Substitutions in a nanobody designed against an Ada metal-binding domain protein

The target was a bacterial Ada DNA repair metal-binding domain-containing protein, possibly a single domain of it: MVTTYLLEGPDGRPYRSSAPGVLGGHRRGRIYGRLDCPAALRAIARGGYVRNRVFFADEATAIAAGYRPCGVCLRHEYSAWKER

The starting binder was a nanobody (VHH): EVQLLESGGGEVQPGGSLRLSCAASGFTVSDNLMSWYRQAPGKQREWVSTIDSSGTIDYAESVKGRFTISRDNAKNTLYLQMSSLRAEDTAVYYCAKLNPEALGEDVDASGLFYWGQGTLVTVKP

Co-folded model of the target and the binder:
Amino acid sequence: MVTTYLLEGPDGRPYRSSAPGVLGGHRRGRIYGRLDCPAALRAIARGGYVRNRVFFADEATAIAAGYRPCGVCLRHEYSAWKER
Amino acid sequence: EVQLLESGGGEVQPGGSLRLSCAASGFTVSDNLMSWYRQAPGKQREWVSTIDSSGTIDYAESVKGRFTISRDNAKNTLYLQMSSLRAEDTAVYYCAKLNPEALGEDVDASGLFYWGQGTLVTVKP
């Protein structure tokens, strides 16, 4: 059995991958960020975030899926996004 | 291998105090997100407090002002100082360590943590 991971594709649809995602996303807020984002980790501990988590293979995929960078853990990317 | 061993539980009168300890091995406590949870008989496990690797601390509203989470790097140990204890605080208390390897997995919060065996706290009526 090969371990697979559920990731989100550039069209916003899920697919199975042999590699884990390197970025996480909040489905409702349409925000992507680091898996280890401190705010996301604390929300995970409290139990409120898990059902809305999606995962991306890379930043280009997250952007293509319509997500914007997190203003906390991806401040430089967020600043650039905001001025577009 | 990650191991978490809780201790310090026992019986206490209302208004009393206890300090729970969680001795950790296989990782460095201060480099990780650590939490306390509790489970009362017949109830679901509930979050109590978190301290993350940067030292940021959160508490559940029901324990805020009464419980203090801390850690001791020299002993690689997580603590929960409990005071002003009430009957509703009666539960098995669990130490939990976030598993960074599970962060990319589509699992519930319980699957994202390593868990200790628990230590029972009983607050007498």

The site comprised a helical target surface bearing Leu41, Arg42, Ile44, Ala45 and Arg46, together with strand residues including Tyr5, Arg53 and Phe55 and loop residues including Leu35 and Val50. Initially, the binder's CDR2 aspartates paired with the helix arginines, its framework Tyr37 and Trp47 met target Ala45, and its CDR3 reached from the helix to target Arg53. Numbering is sequential along each chain and follows no antibody scheme.

All structures and binding outcomes described here were computed, and none was measured. Each candidate was made from, and compared with, the best design so far, called the template.

The first candidate carried p.Asp52Trp, replacing a CDR2 aspartate that formed a salt bridge with target Arg42. When introduced into this binder, the substitution was predicted to impair binding. No reliable pose emerged, but exchanging a charge partner for a bulky neutral ring was a plausible cause.

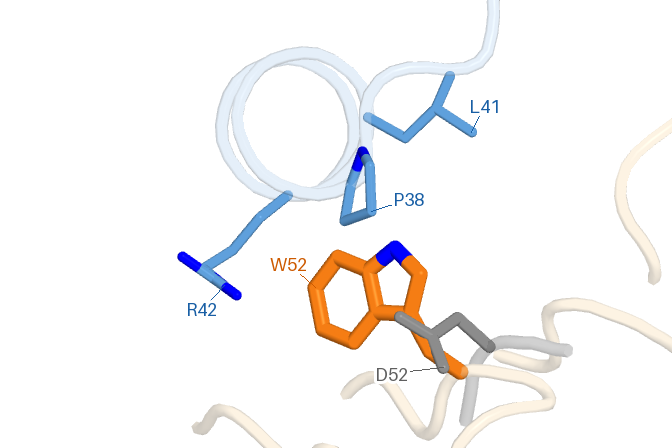
The p.Asp52Trp substitution, with the old side chain in gray, the new one in orange and target Pro38, Leu41 and Arg42 in blue. Here and below, any dashes link polar atoms that lie close in one sampled model; the description keeps to bonds found in a majority of the models.

The next candidate combined p.Asp58Trp in CDR2 with p.Leu103Gln in CDR3. Asp58 had formed salt bridges with target Arg42 and Arg46, while Leu103 lay against target Leu35 and Leu41 and hydrogen-bonded through its backbone to Arg53. The computed change in binding was a decrease. The pose was uncertain, and lost charge pairing, lost hydrophobic contact or both could have been responsible.

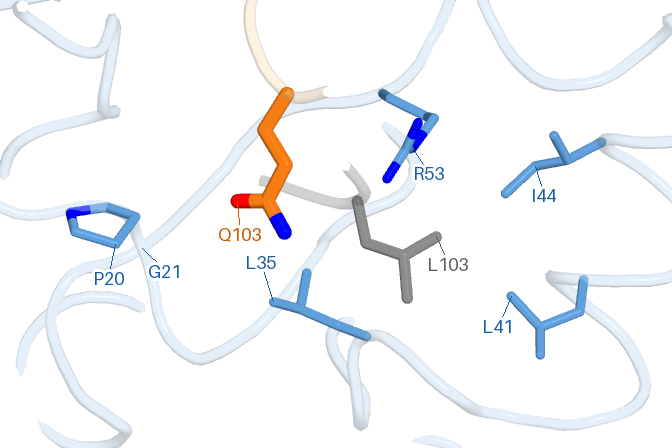
The p.Leu103Gln substitution, laid onto the earlier pose, with target Leu35, Leu41, Ile44 and Arg53.

In CDR3, p.Glu105Leu replaced a glutamate that only grazed target Tyr5, Arg53 and Phe55. With it, the binder was expected to bind about as before, and the template was kept. The leucine could not be placed with confidence, leaving the result unexplained.

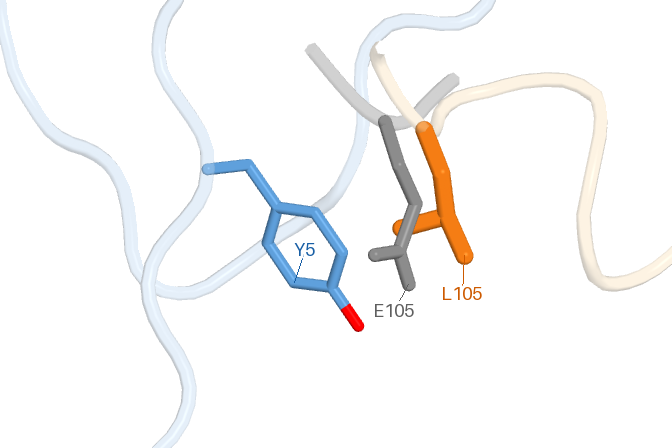
The p.Glu105Leu substitution beside target Tyr5.

Further along CDR3, p.Ala109Leu enlarged a residue in marginal contact with target Ile44 and Val50. This candidate showed a large gain in predicted affinity and became the template. Leu109 itself only brushed target Ile44, Ala45 and Val50, but binder Val107 gained a backbone hydrogen bond to target Arg53, and binder Leu112 settled against target Val50. The leucine may therefore have helped by seating the surrounding loop.

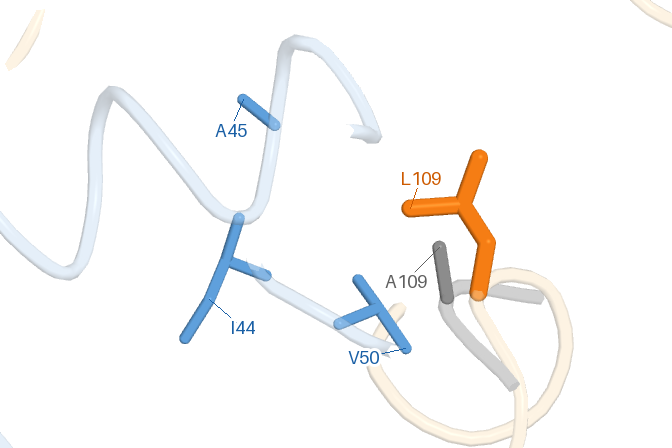
The p.Ala109Leu substitution with target Ile44, Ala45 and Val50.

On this template, p.Glu105Leu was tried again, with Glu105 now making a backbone hydrogen bond to target Arg53. The modelled verdict was improved binding, and the substitution was carried forward. Leu105 kept that bond and rested against target Tyr5. The contrast with the earlier attempt suggested that a nonpolar side chain could exploit the aromatic ring once the loop was suitably placed.

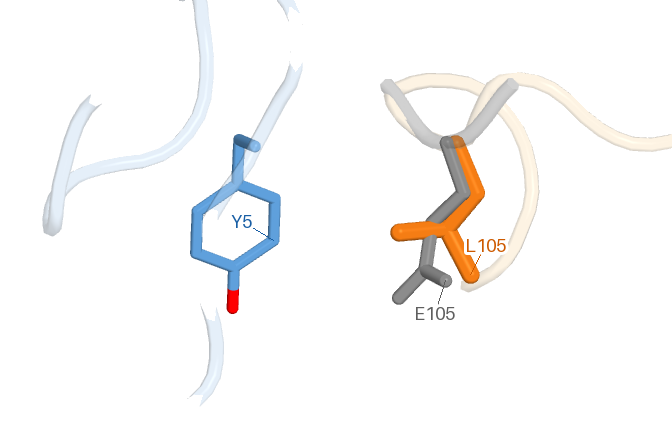
The p.Glu105Leu substitution next to target Tyr5.

The substitution p.Leu103Met altered the leucine that now contacted target Leu35, Asp36 and Leu41, with its backbone bonded to Arg53. It was predicted to be strongly unfavorable. No dependable pose was obtained, although a flexible, unbranched methionine might fit this patch less well than leucine despite being similarly nonpolar.

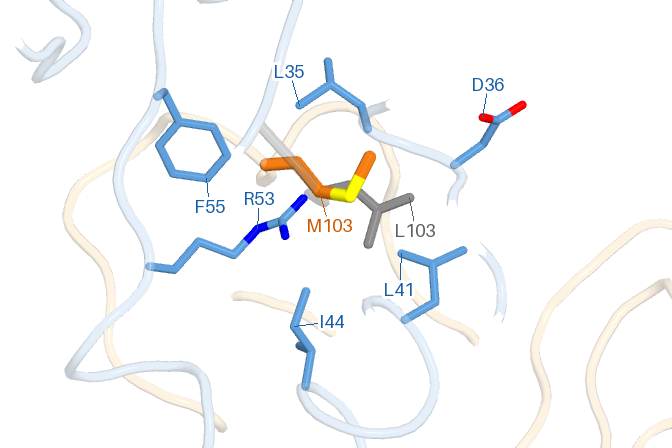
The p.Leu103Met substitution among target Leu35, Asp36, Leu41 and Arg53.

In CDR3, p.Leu112Asp replaced a leucine lying against target Val50 and Arg53. Its introduction was predicted to impair binding severely. The pose was unresolved, but placing a short, charged group beside valine probably sacrificed hydrophobic contact, for which the nearby arginine apparently did not compensate.

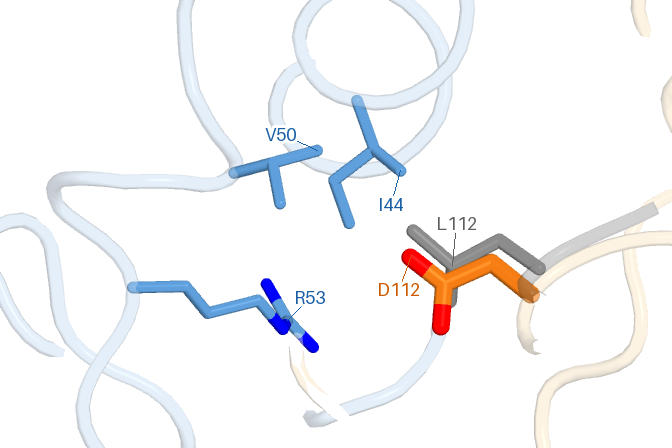
The p.Leu112Asp substitution with target Ile44, Val50 and Arg53.

In CDR1, p.Leu33Met changed a residue touching target Leu41 and Arg42. Computed binding decreased. Met33 retained both partners, but binder Thr50 lost contact with target Ala45, suggesting that the longer side chain disturbed the fit against the helix.

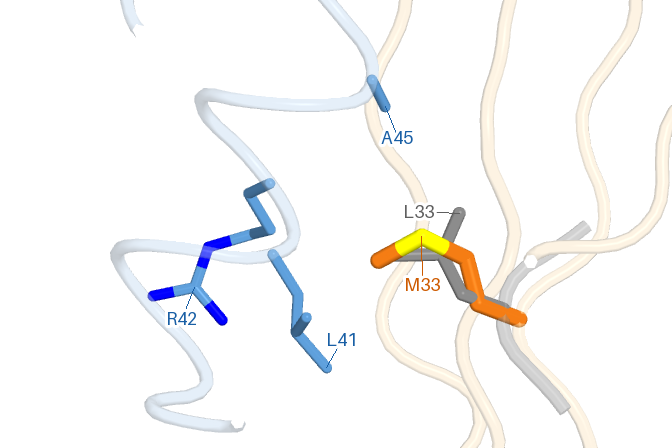
The p.Leu33Met substitution facing target Leu41, Arg42 and Ala45.

Another candidate paired p.Asp58Glu with p.Gly104Ala. Asp58 had bridged target Arg42 and Arg46, and CDR3 Gly104 had lightly touched target Leu35 and Phe55. With both substitutions, the binder was expected to bind more tightly, and it became the template. Glu58 kept the salt bridges and also packed against target Arg42, while Ala104 added faint contacts with target Tyr5, Pro20 and Gly21. Either the longer acid or a stiffer loop could have contributed.

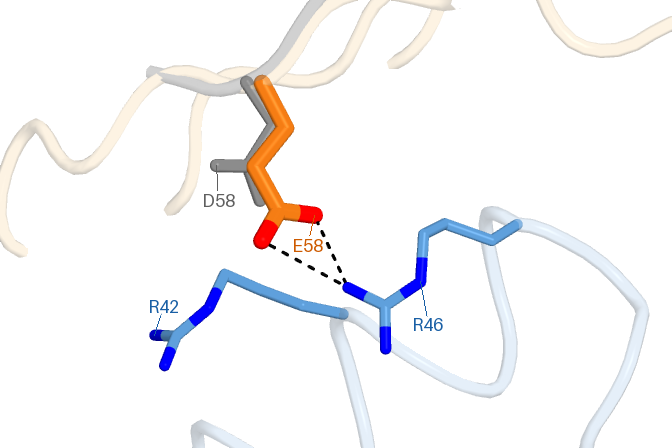
The p.Asp58Glu substitution with target Arg42 and Arg46.

The CDR3 substitution p.Val107Trp enlarged a residue whose backbone bonded to target Arg53. The candidate lost predicted affinity. The bond survived, but binder Leu112 no longer rested on target Ile44, so the large ring may have displaced part of the loop.

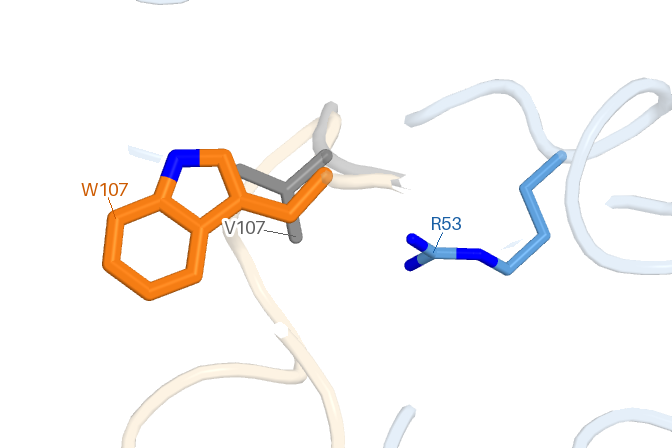
The p.Val107Trp substitution beside target Arg53.

Next, p.Ala102Gly removed the methyl group from a CDR3 residue with no consistent target contact. The computed verdict was reduced binding. Gly102 merely skimmed target Arg53, which did not explain the result; added backbone flexibility was one possibility.

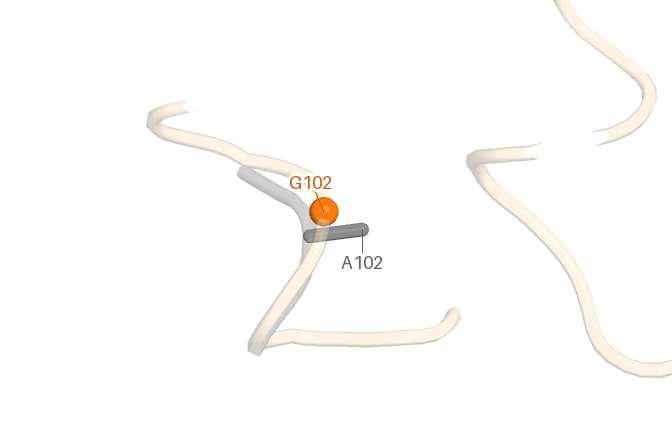
The p.Ala102Gly substitution, with no target residue near enough to be drawn.

The substitution p.Leu103Ala shortened the side chain that sat against target Leu35, Asp36 and Leu41. It was modelled as highly unfavorable. Ala103 preserved the backbone bond to target Arg53 but lost that packing. Together with the methionine result, this implied that both the size and the shape of leucine mattered.

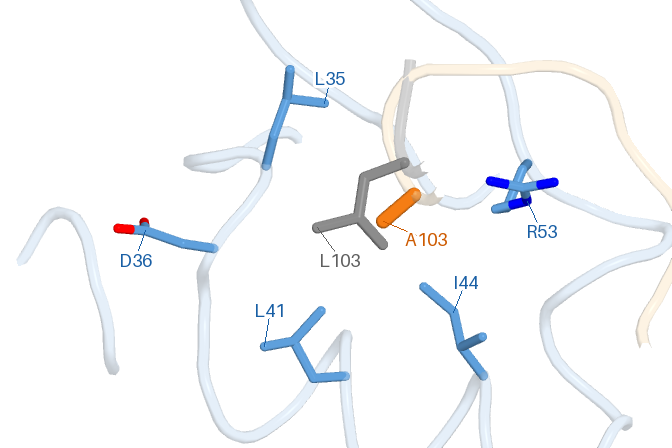
The p.Leu103Ala substitution among target Leu35, Asp36, Leu41 and Arg53.

One candidate joined p.Thr56Pro in CDR2 with p.Leu112Met. Thr56 had contacted target Arg42, and Leu112 had covered target Ile44, Val50 and Arg53. Introduced together, they were predicted to impair binding greatly. Pro56 made no lasting contact, Met112 kept the leucine's partners, and binder Val107 lost its bond to target Arg53. Proline's backbone constraint or a shift in CDR3 might have been responsible, but the effects could not be separated.

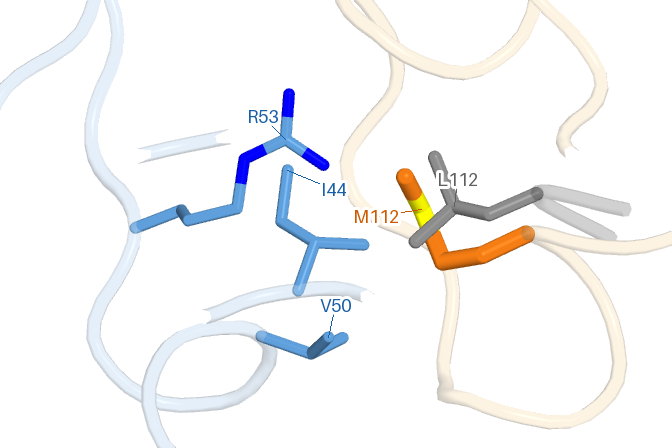
The p.Leu112Met substitution with target Ile44, Val50 and Arg53.

The substitutions p.Leu105Ile and p.Leu109Val were also made together. Leu105 had engaged target Tyr5 and Arg53, whereas Leu109 had grazed target Ile44, Ala45 and Val50. The predicted change in binding was a decrease. Both new residues made only glancing contacts, and binder positions 105, 107 and 112 lost their bonds or packing with target Arg53. Branching close to the backbone, at either position, may have distorted the loop.

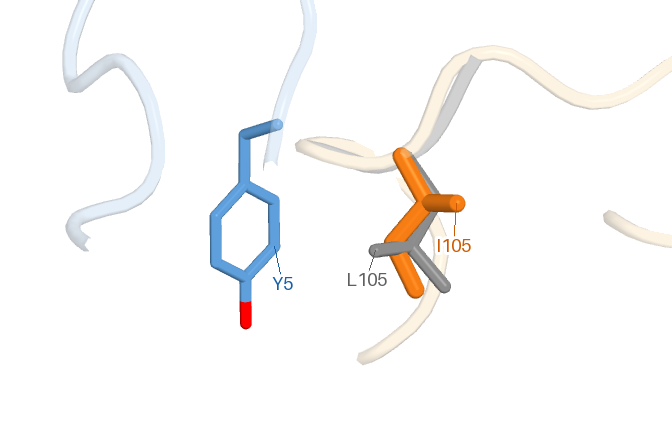
The p.Leu105Ile substitution beside target Tyr5.

Starting residues were restored by p.Glu58Asp and p.Leu105Glu, where Glu58 had engaged target Arg42 and Arg46 and Leu105 had rested on target Tyr5. With this pair, the binder was expected to bind less tightly. The salt bridges and the backbone bond to target Arg53 remained, but these positions no longer packed against target Arg42 and Tyr5. Either loss could have mattered.

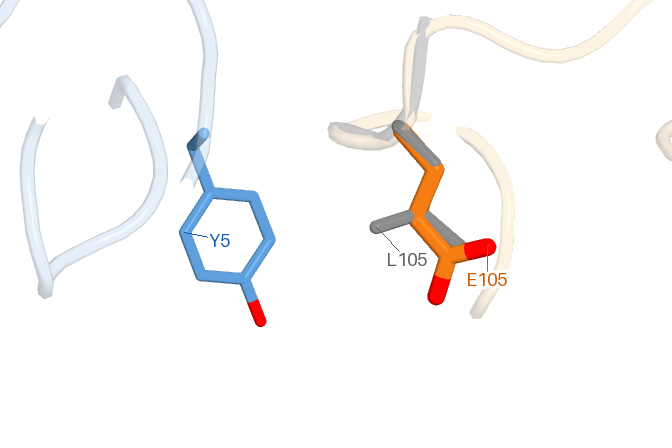
The p.Leu105Glu substitution next to target Tyr5.

The substitution p.Asp52Glu lengthened an acid paired with target Arg42. This candidate showed a large loss of predicted affinity. Glu52 kept the salt bridge and pressed against the arginine, but binder Leu33 and Thr56 both lost contact with it. The extra methylene probably disrupted a close-fitting arrangement around that side chain.

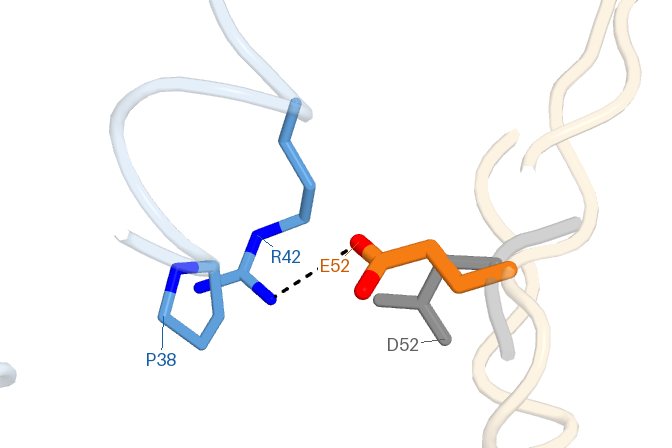
The p.Asp52Glu substitution with target Pro38 and Arg42.

In CDR3, p.Asp108Val replaced an aspartate that just reached target Val50. The modelled verdict was reduced binding. Val108 touched the same residue just as lightly, so the contacts offered no explanation.

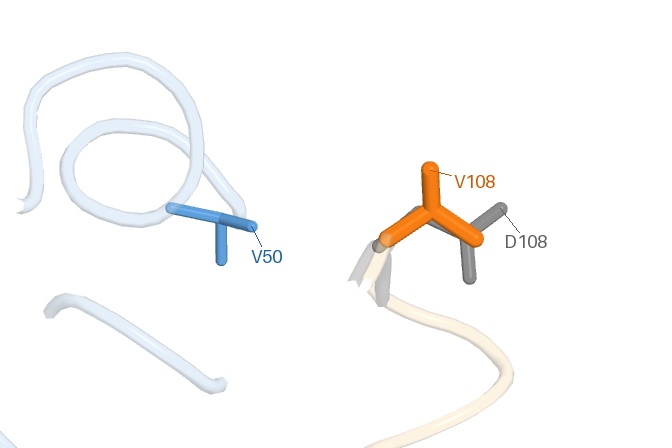
The p.Asp108Val substitution near target Val50.

The substitution p.Thr56Gln put a longer polar side chain where threonine had met target Arg42. It had essentially no predicted effect on binding, and the template stood. Gln56 maintained that contact, perhaps explaining the tolerance, although binder Val107 and Leu112 lost their interactions with target Arg53.

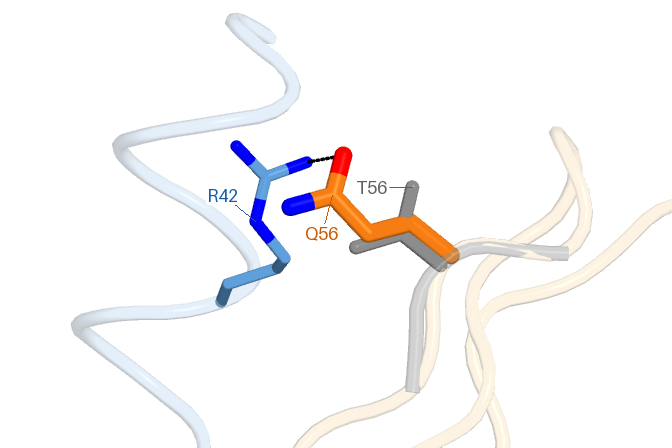
The p.Thr56Gln substitution beside target Arg42.

The substitution p.Leu105Tyr placed an aromatic ring where leucine had lain against target Tyr5. In this binder, it was predicted to impair binding. Tyr105 kept that contact and its backbone bond to target Arg53, but binder Val107 and Leu112 disengaged from the arginine. The ring may have crowded the loop, though the same losses had been tolerated with p.Thr56Gln.

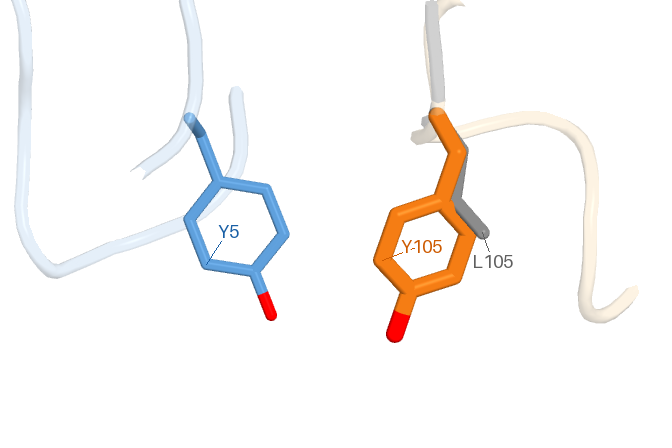
The p.Leu105Tyr substitution with target Tyr5.

The best design overall carried p.Asp58Glu, p.Gly104Ala, p.Glu105Leu and p.Ala109Leu. Its interface was modelled with confidence, and its predicted binding was far better than that of the starting design.

Its sequence was: EVQLLESGGGEVQPGGSLRLSCAASGFTVSDNLMSWYRQAPGKQREWVSTIDSSGTIEYAESVKGRFTISRDNAKNTLYLQMSSLRAEDTAVYYCAKLNPEALALDVDLSGLFYWGQGTLVTVKP

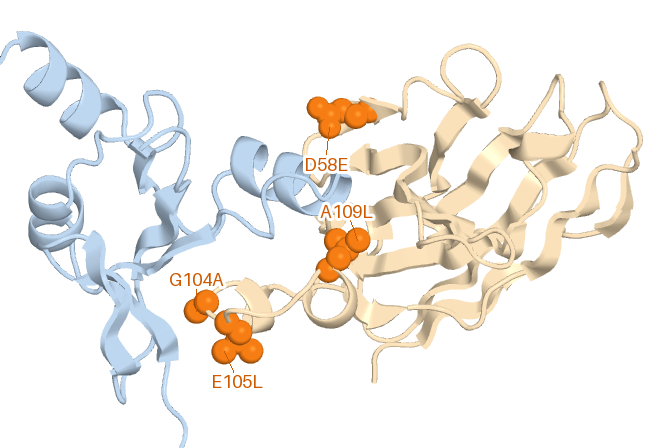
The final complex, with the target in pale blue, the binder in pale orange and side chains that differ from the start as orange spheres.

Against the target helix, the predictions favored acidic binder residues of suitable length: aspartate at 52 for target Arg42, and glutamate at 58, adopted together with Ala104, for target Arg42 and Arg46. Leucine was preferred to methionine at binder position 33, and either threonine or glutamine served at 56. Binder Tyr37, Trp47 and Phe113 surrounded target Ala45, and binder Leu98 met target Leu41, but these were never varied.

In CDR3, the predictions favored leucines: at 103 for the patch around target Leu35 and Leu41, at 105 for target Tyr5, at 112 for target Ile44, Val50 and Arg53, and at 109, apparently to seat a loop whose backbone bonded to target Arg53. They disfavored enlarging binder Asp52, shortening or reshaping Leu103, placing an acid at 112, adding aromatic bulk at 105 or 107, and introducing glycine at 102 or valine at 108. Preserving charge or hydrophobicity alone was often insufficient, as the favored side chains also appeared to match the site in length and shape.